# Side-chain changes in a nanobody against 4-hydroxyphenylacetate 3-monooxygenase reductase

The target is the reductase component of 4-hydroxyphenylacetate 3-monooxygenase.

Target sequence: MPVLDPKQLAFRNAMAHMTAAVNVITSNGPAGRCGITATAVCSVTDSPPTLMVCVNRNSALNPVFKGNGQLCINVLGGEHEDVARHFAGMTGVAMDQRFGLHPWRDGRQALPVLEDALASLQGRITEVQEIGTHSVMLVELDEISVREQGDSLVYFSRCFHRLQHPCPAA

Starting nanobody binder, numbered sequentially along the chain: DVQLVESGGGVVQPGGSLRLSCVASGYSLIFNLMGWYRQAPGKEREKVAHISRDGSTDYADSAKGRFTISRDESKNTVYLQMNSLRPEDTAAYYCRAIDADDFGDYWGQGTLVTVSS

The predicted pose of the binder on its target:
Amino acid sequence: MPVLDPKQLAFRNAMAHMTAAVNVITSNGPAGRCGITATAVCSVTDSPPTLMVCVNRNSALNPVFKGNGQLCINVLGGEHEDVARHFAGMTGVAMDQRFGLHPWRDGRQALPVLEDALASLQGRITEVQEIGTHSVMLVELDEISVREQGDSLVYFSRCFHRLQHPCPAA
Amino acid sequence: DVQLVESGGGVVQPGGSLRLSCVASGYSLIFNLMGWYRQAPGKEREKVAHISRDGSTDYADSAKGRFTISRDESKNTVYLQMNSLRPEDTAAYYCRAIDADDFGDYWGQGTLVTVSS
């Protein structure tokens, strides 16, 4: 019988209240082309520009990111819920077909980059630490693109929401 | 860790029925989606049916009208009722679940369904 850990459940419920930007993390290289929807992305420092990404160790894509050693963070706009759902596996569309449903371009080293992302951040995995169920990957960024305007796609209470930009006038 | 364990596969004659079950176990059993996929020999794995957290369902064209996905939340179990089975339904059937918090993608080991006379 399953044994529920109340502390783990409380932690997950608390994290569901911490509103997060929605991203699609993409890669390409010797281990293949892939992408996953993720919210566990955090700025670390700008000197040099570095972020961290947490990837579930049970994901079939975890070894692909590690094998390629590089990735792109594609920050999703409010219009991109369908992209988020595809790369979260929620629509049943096969991996290679997902890249055909929206405009993607080849970035550095053939990394898939979403053409109309709010931001795209391409970089190299410089360090990986295994913590519990996840790999924490430090990514030093080589190329950064920022879209001037757009709504954000966020995840709050386990639902996707569109966050309007600019802030509504008072 | 989340584990998905399928059961209910077997050998059945054309026109028969089977009910597949998938029990999810682990510490955080909150899923955006659970579903069934199948893979026949020499073919790509394909969606059969999904059930979302709000209870809405989605079926492949090949399953509509014959298969029903349902969920028992008290038992962390998803079912696939398969009626009017045909030889082309012969495949390994895999349970899938998508974690609602980290979008973790989990698969079971599969259960074999054989439809033959």
């Amino acid at each position: 019988m399953p044994v529920l850990d109340p502390k783990q459940l409380a932690f997950r419920n608390a994290m569901a209240h911490m509103t997060a930007a929605v991203n699609v993390i993409t890669s390409n290289g010797p281990a293949g082309r892939c992408g996953i929807t993720a919210t566990a992305v955090c700025s670390v420092t700008d000197s040099p520009p570095t972020l961290m990404v947490c990837v579930n160790r049970n994901s079939a894509l975890n070894p692909v990111f590690k094998g390629n050693g590089q990735l792109c963070i594609n920050v999703l706009g409010g219009e991109h819920e369908d992209v988020a759902r595809h790369f979260a596996g929620m629509t049943g569309v096969a991996m290679d077909q997902r890249f055909g449903l929206h405009p993607w371009r080849d970035g550095r080293q053939a990394l898939p980059v979403l053409e109309d992302a709010l931001a795209s951040l391409q970089g190299r995995i410089t360090e990986v630490q295994e913590i519990g169920t996840h790999s924490v990957m430090l990514v030093e960024l080589d190329e950064i693109s920022v879209r001037e305007q757009g709504d954000s796609l966020v995840y709050f209470s386990r639902c996707f929401h569109r966050l309007q930009h600019p802030c509504p006038a008072a | 860790d989340v584990q998905l364990v399928e059961s209910g596969g077997g050998v059945v004659q054309p026109g028969g029925s089977l009910r597949l079950s998938c029990v999810a176990s682990g510490y955080s059993l909150i899923f955006n989606l659970m579903g069934w996929y199948r893979q026949a020999p020499g073919k790509e794995r394909e969606k059969v049916a999904h059930i979302s957290r709000d209870g809405s369902t989605d079926y492949a064209d090949s399953a509509k009208g014959r298969f029903t996905i349902s969920r028992d939340e008290s038992k962390n179990t998803v079912y696939l009722q398969m009626n009017s089975l045909r030889p082309e339904d012969t495949a390994a059937y895999y349970c899938r679940a998508i974690d609602a918090d980290d979008f973790g993608d989990y698969w079971g080991q599969g259960t074999l369904v054989t439809v033959s006379s």

All structures and changes in binding described here come from computation, not measurement.

## Tyr27→Ile

What happens when Tyr27, in the binder's CDR1 loop, becomes isoleucine?

Prediction: Tyr27→Ile is about level with the starting design by the score. Tyrosine rests against target Gln8, whereas isoleucine only grazes target Val3, and binder Ser28 loses a hydrogen bond and packing with target Arg12. These contacts appear to count for little. The starting design remains the parent, the best design so far, from which the next candidate is made.

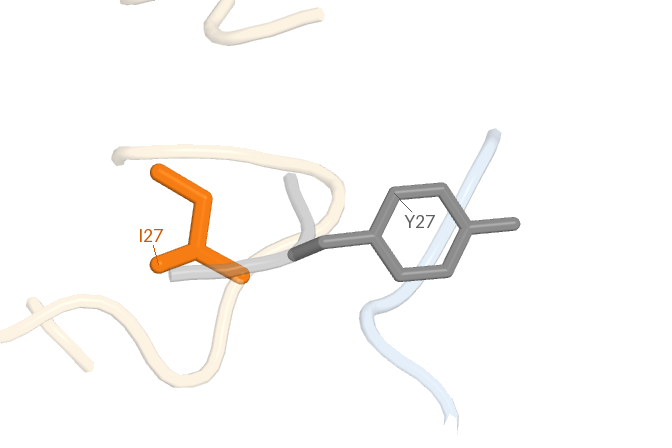
Tyr27→Ile with the old binder laid onto the new pose, the old side chain gray and the new orange; target residues, blue in close-ups, are too distant to be drawn here. These views use one predicted model apiece and draw its polar contacts as dashes; some don't hold up in repeat predictions, and the text doesn't count them.

## Phe103→Leu

Can leucine stand in for Phe103 in the binder's CDR3?

Prediction: Phe103→Leu is strongly disfavored by the calculation. The parent's ring sits among target Thr37, Ala88, Tyr155 and Phe160, a largely nonpolar site that leucine may fill poorly. The candidate cannot be placed reliably on the target, so its own contacts are uncertain.

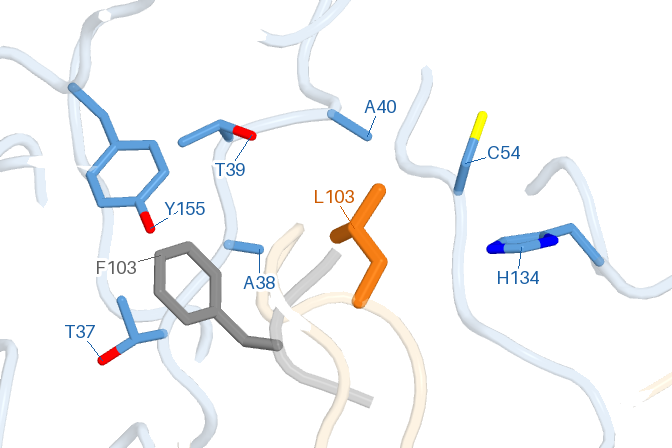
Phe103→Leu, with target residues including Thr37, Thr39, His134 and Tyr155.

## Ala100→Val

How does the binder fare with valine in place of CDR3 Ala100?

Prediction: Ala100→Val is predicted to destabilize the complex greatly. Alanine lies against target Arg158 while its backbone hydrogen-bonds to target Tyr155. A branched side chain may be too bulky for such a close approach, but the model gives no dependable pose in which to check this.

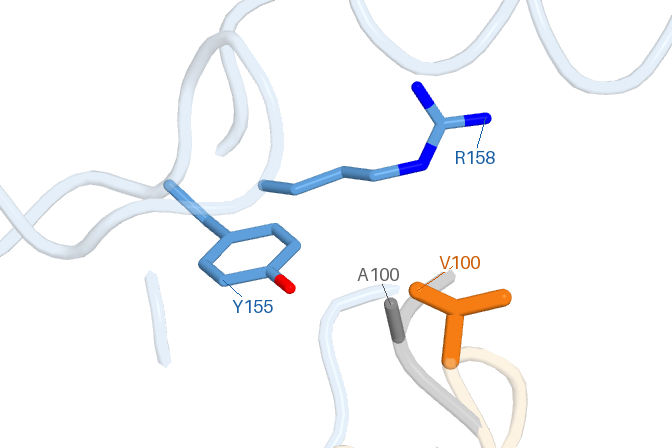
Ala100→Val beside target Tyr155 and Arg158.

## Gly104→Val

What follows from replacing Gly104 in the binder's CDR3 with valine?

Prediction: Gly104→Val is favored by the calculation, and this candidate becomes the parent. Glycine hardly reaches target Asn56, while valine fits against target Asn56, Asn58 and Ser59, probably filling unused space.

Elsewhere, binder Ile30 and Ile98 gain packing with target Arg12 and Met90 respectively, and binder His50 hydrogen-bonds to that methionine's backbone. Together the gains seem to outweigh hydrogen bonds lost by binder Asp1, Ser28 and Tyr106.

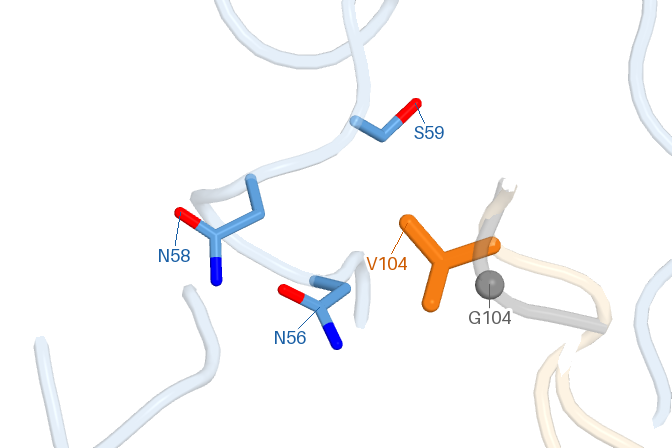
Gly104→Val with target Asn56, Asn58 and Ser59.

## Phe103→Leu alongside Val104

With Val104 now next door, what does leucine do at binder position 103?

Prediction: Phe103→Leu is far inferior to the parent by the score. Leucine keeps the packing with target Tyr155 but gives up target Thr37, Ala88 and Phe160. Binder Ser28 and Ile30 also lose contacts with target Arg12. With the same result in both backgrounds, the site seems to need the breadth of a ring as well as hydrophobicity.

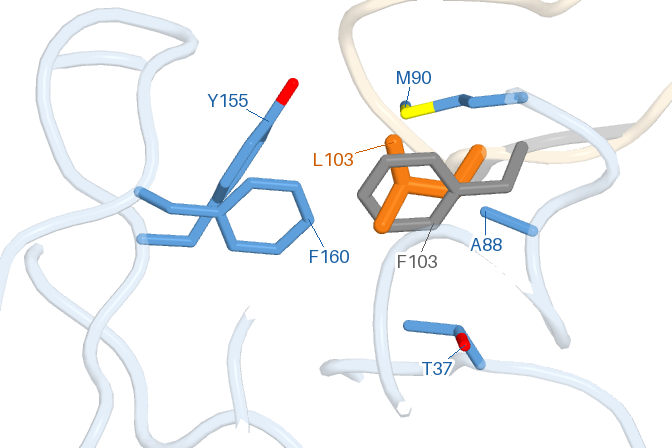
Phe103→Leu amid target Thr37, Ala88, Met90, Tyr155 and Phe160.

## Ser28→Val + Asp102→Tyr

What if binder Ser28 in CDR1 becomes valine and Asp102 in CDR3 becomes tyrosine?

Prediction: Ser28→Val + Asp102→Tyr is disfavored by the calculation. Position 28 trades packing and a backbone hydrogen bond with target Arg12 for contact with target Leu9. Tyrosine leans on target Arg12 and His134, but lacks aspartate's hydrogen bonds to target Asn56 and His134. The new packing may not repay the lost polar bonds, though neither change can be blamed alone.

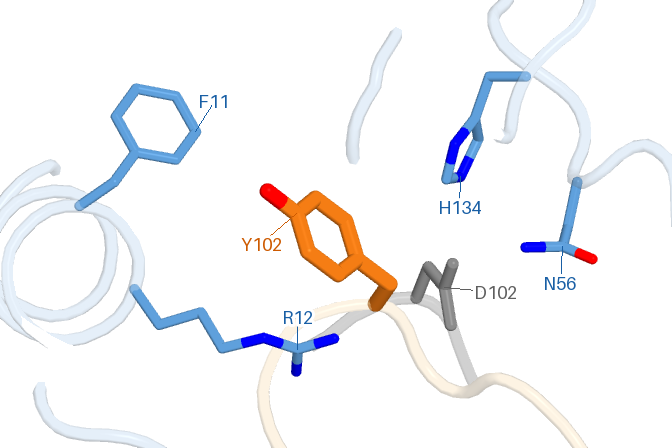
Asp102→Tyr with target Phe11, Arg12, Asn56 and His134.

## Ser52→Glu

What is the effect of glutamate in place of Ser52 in the binder's CDR2?

Prediction: Ser52→Glu is predicted to stabilize the complex and is carried forward. Serine has no lasting contact with the target, whereas the longer, negatively charged glutamate forms a salt bridge with target Arg85. That pairing likely explains the gain, even though binder Arg53 loses its hydrogen bond to the backbone of target Arg158 and now lies near that residue's positive charge.

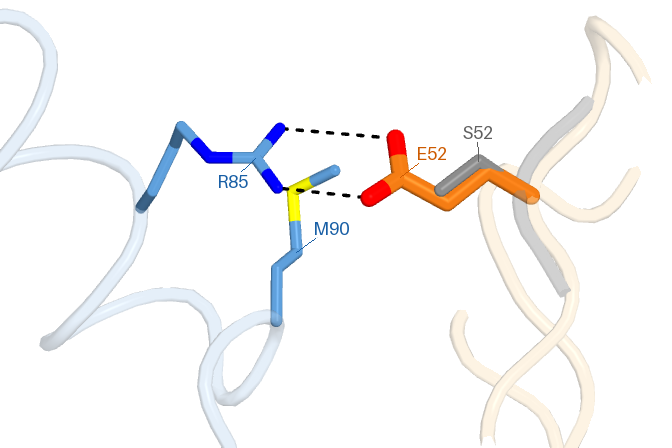
Ser52→Glu with target Arg85 and Met90.

## Asn32→Asp

Does it matter if binder Asn32 in CDR1 becomes aspartate, similar in shape but charged?

Prediction: Asn32→Asp is inferior by the score. Both residues hydrogen-bond to target Tyr155, and binder Arg53 even recovers its bond to the backbone of target Arg158, so the contacts do not explain the result. One possibility is the cost of partly burying a charge near target Met90.

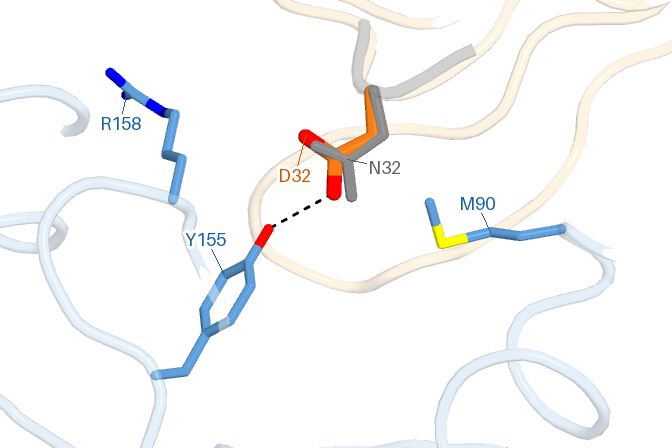
Asn32→Asp near target Met90, Tyr155 and Arg158.

## Asp102→Gly

What comes of trimming the binder's CDR3 Asp102 to glycine?

Prediction: Asp102→Gly is heavily disfavored by the calculation. The hydrogen bonds to target Asn56 and His134 vanish, leaving only a faint touch on target Thr37, and binder Val104 slips off target Asn58. Aspartate probably anchors this stretch of the loop, and glycine's flexibility may add to the loss.

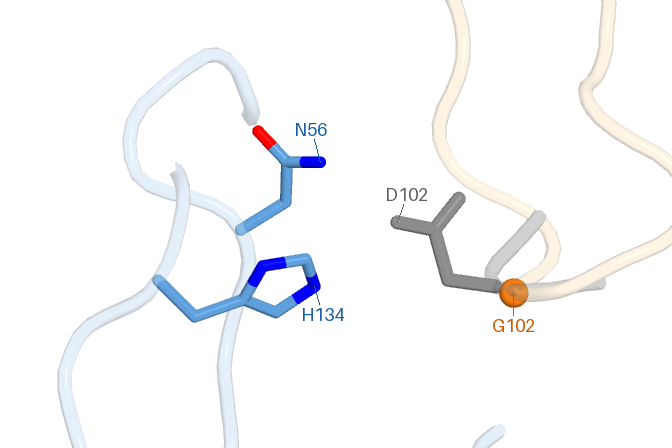
Asp102→Gly beside target Asn56 and His134.

## Asn32→Pro

How does proline compare with asparagine at binder position 32?

Prediction: Asn32→Pro is predicted to destabilize the complex. Proline gives up the hydrogen bond to target Tyr155 and only brushes target Met90. Binder Tyr27 gains contact with target Arg12 as binder Ser28 and Ile30 lose contacts there, suggesting that the rigid ring disturbs CDR1.

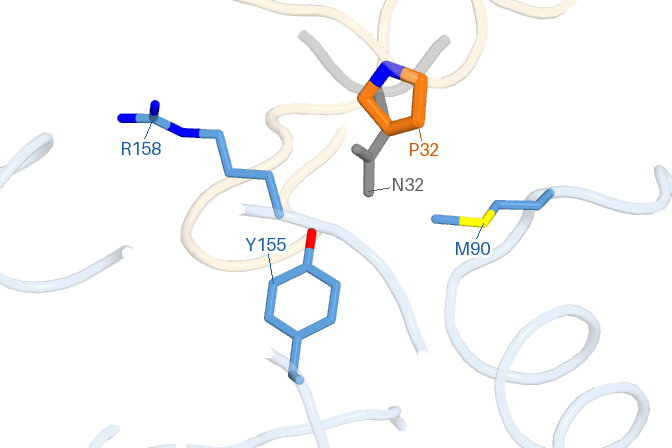
Asn32→Pro with target Met90, Tyr155 and Arg158.

## Asn32→Ile + Asp54→Asn

What about isoleucine at binder position 32, together with asparagine for Asp54 in CDR2?

Prediction: Asn32→Ile + Asp54→Asn is superior by the score, and both changes pass into the parent. Isoleucine exchanges the hydrogen bond to target Tyr155 for packing against target Met90, whose nonpolar side chain is a natural partner. Position 54 has no persistent target contact before or after. The new packing is a plausible cause, but neither change is tested alone, and removing a charge could also matter.

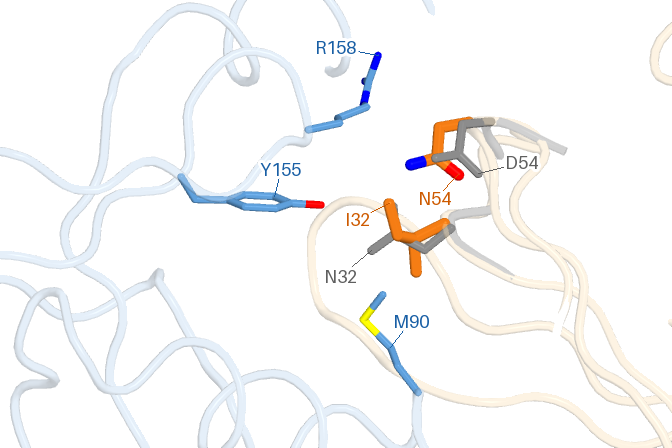
Asn32→Ile + Asp54→Asn with target Met90, Tyr155 and Arg158.

## Asp101→Asn

What happens when Asp101 in the binder's CDR3 becomes its neutral counterpart, asparagine?

Prediction: Asp101→Asn is disfavored by the calculation. Aspartate forms salt bridges with target Arg12 and Arg158, while asparagine merely skims target Arg12, Met15 and Thr39. Since the side chains are close in size, the negative charge is probably what counts between these arginines.

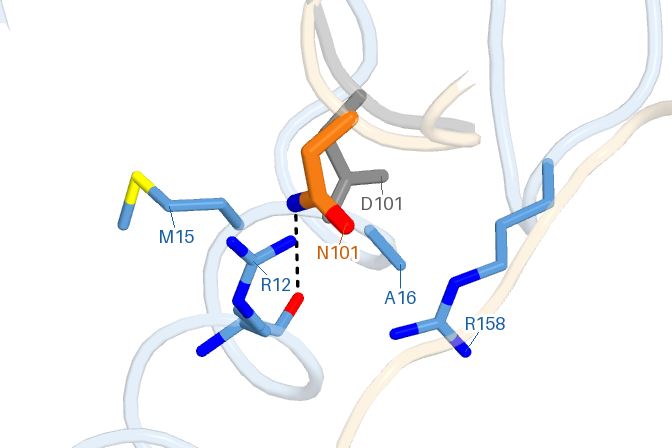
Asp101→Asn with target Arg12, Met15, Ala16 and Arg158.

## Ile98→Arg

How does the complex respond to arginine in place of the binder's CDR3 Ile98?

Prediction: Ile98→Arg is predicted to destabilize the complex severely. Isoleucine lies against target Gly89 and Met90. Arginine contacts target Ala88 and Gly89 and hydrogen-bonds to the alanine's backbone, but abandons the methionine. The lost nonpolar packing may be responsible, along with placing a positive charge against an arginine-rich surface.

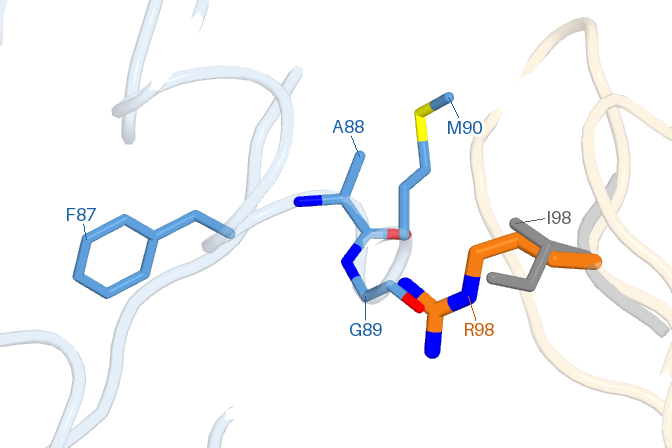
Ile98→Arg along target Phe87, Ala88, Gly89 and Met90.

## Ile32→Trp

What does the much larger tryptophan do at binder position 32?

Prediction: Ile32→Trp is inferior to the parent by the score. Tryptophan keeps contact with target Met90 and adds target Tyr155 and Phe160, so the contacts alone do not account for the decline. Its bulk may crowd a site that binder Phe103 also uses.

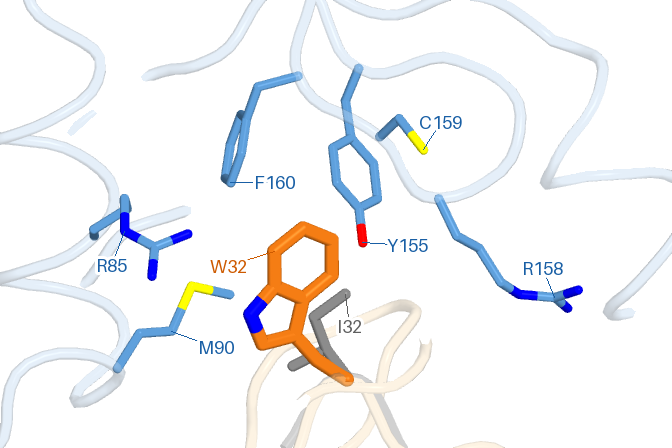
Ile32→Trp with target residues including Met90, Tyr155, Arg158 and Phe160.

## Ile32→Val + Leu33→Pro

What if the binder's CDR1 neighbors Ile32 and Leu33 become valine and proline?

Prediction: Ile32→Val + Leu33→Pro is sharply disfavored by the calculation. Both parent residues press against target Met90, and neither replacement holds a target contact. The binder shifts, and its Ile30 comes away from target Arg12 and Arg158. Shorter side chains and a backbone constrained by proline could both contribute.

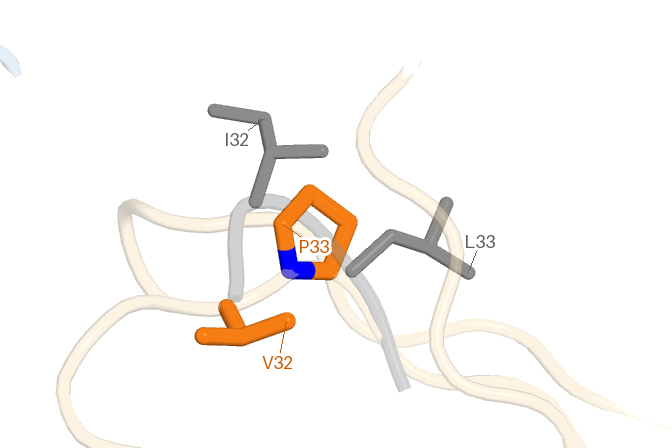
Ile32→Val + Leu33→Pro with the old binder laid onto the new pose and no target residue near enough to draw.

## Ile30→Glu + Leu33→Glu

How do glutamates fare in place of Ile30 and Leu33 in the binder's CDR1?

Prediction: Ile30→Glu + Leu33→Glu is predicted to destabilize the complex. Position 30 stays against target Arg158 but loses target Leu9 and Arg12, while position 33 still meets target Met90. Neither glutamate forms a salt bridge, so the pair may pay for shedding water without gaining a charged partner.

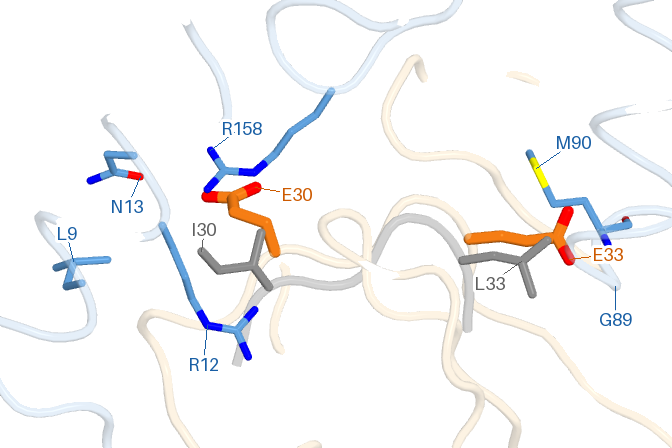
Ile30→Glu + Leu33→Glu with target residues including Leu9, Arg12, Met90 and Arg158.

## Ile32→Lys + Asp99→Glu

What results from lysine at binder position 32, combined with glutamate for Asp99 in CDR3?

Prediction: Ile32→Lys + Asp99→Glu comes out inferior by the score. Lysine still lies on target Met90 and adds a hydrogen bond to the backbone of target Arg158, and glutamate preserves the salt bridge with target Arg12. However, binder Ile30 and Asp101 lose their packing on target Arg12. The longer acid may unsettle that cluster, or lysine's charge may suit its surroundings poorly; the effects cannot be separated.

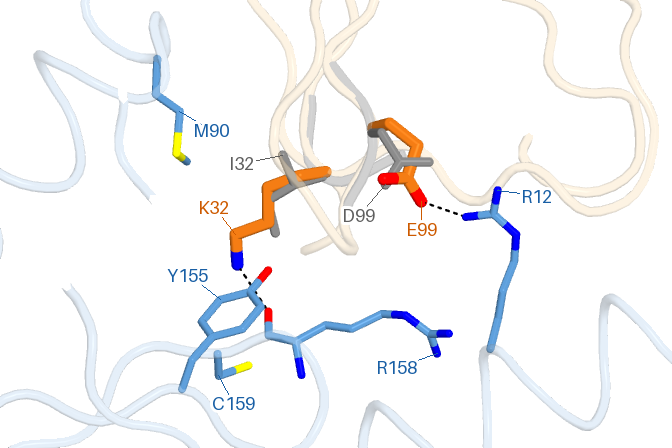
Ile32→Lys + Asp99→Glu with target Arg12, Met90, Tyr155, Arg158 and Cys159.

## Ser52→Glu + Gly104→Val + Asn32→Ile + Asp54→Asn

Which design is best overall?

Prediction: The binder carrying these four changes leads. It is far superior to the starting design by the score, and its interface is modelled with confidence.

Final sequence: DVQLVESGGGVVQPGGSLRLSCVASGYSLIFILMGWYRQAPGKEREKVAHIERNGSTDYADSAKGRFTISRDESKNTVYLQMNSLRPEDTAAYYCRAIDADDFVDYWGQGTLVTVSS

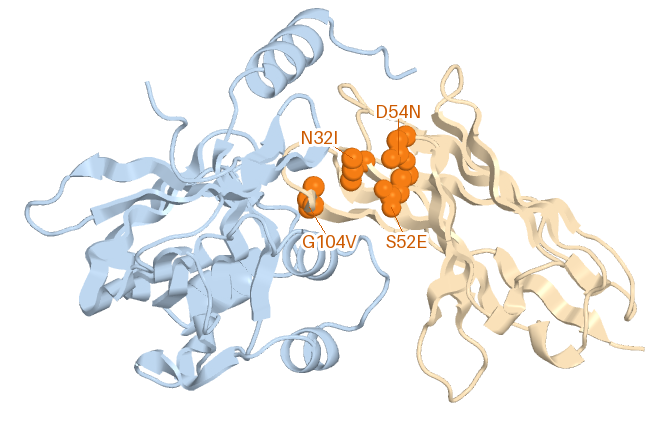
The whole final complex, with the target pale blue, the binder pale orange and the side chains that differ from the start as orange spheres.

What does this target want from a binder?

In CDR3, the predictions favor an aromatic Phe103 against target Tyr155 and Phe160, a small Ala100, and Val104 to cover target Asn56, Asn58 and Ser59. They favor acids with definite partners: binder Asp101 between target Arg12 and Arg158, binder Asp102 bonded to target Asn56 and His134, and CDR2 Glu52 opposite target Arg85. Binder Asp99 also pairs with target Arg12, though it is never changed alone.

Around target Met90, the preferred design has medium-sized nonpolar side chains, binder Ile32, Leu33 and Ile98, while binder Ile30 spans target Leu9, Arg12 and Arg158. Support for positions 30 and 33 comes only from paired changes.

The predictions argue against shrinking binder Phe103, enlarging Ala100, removing the acids at 101 or 102, and putting charge, proline or a very large ring into the patch facing target Met90. They favor matching each side chain's size and charge to its site over simply adding contacts.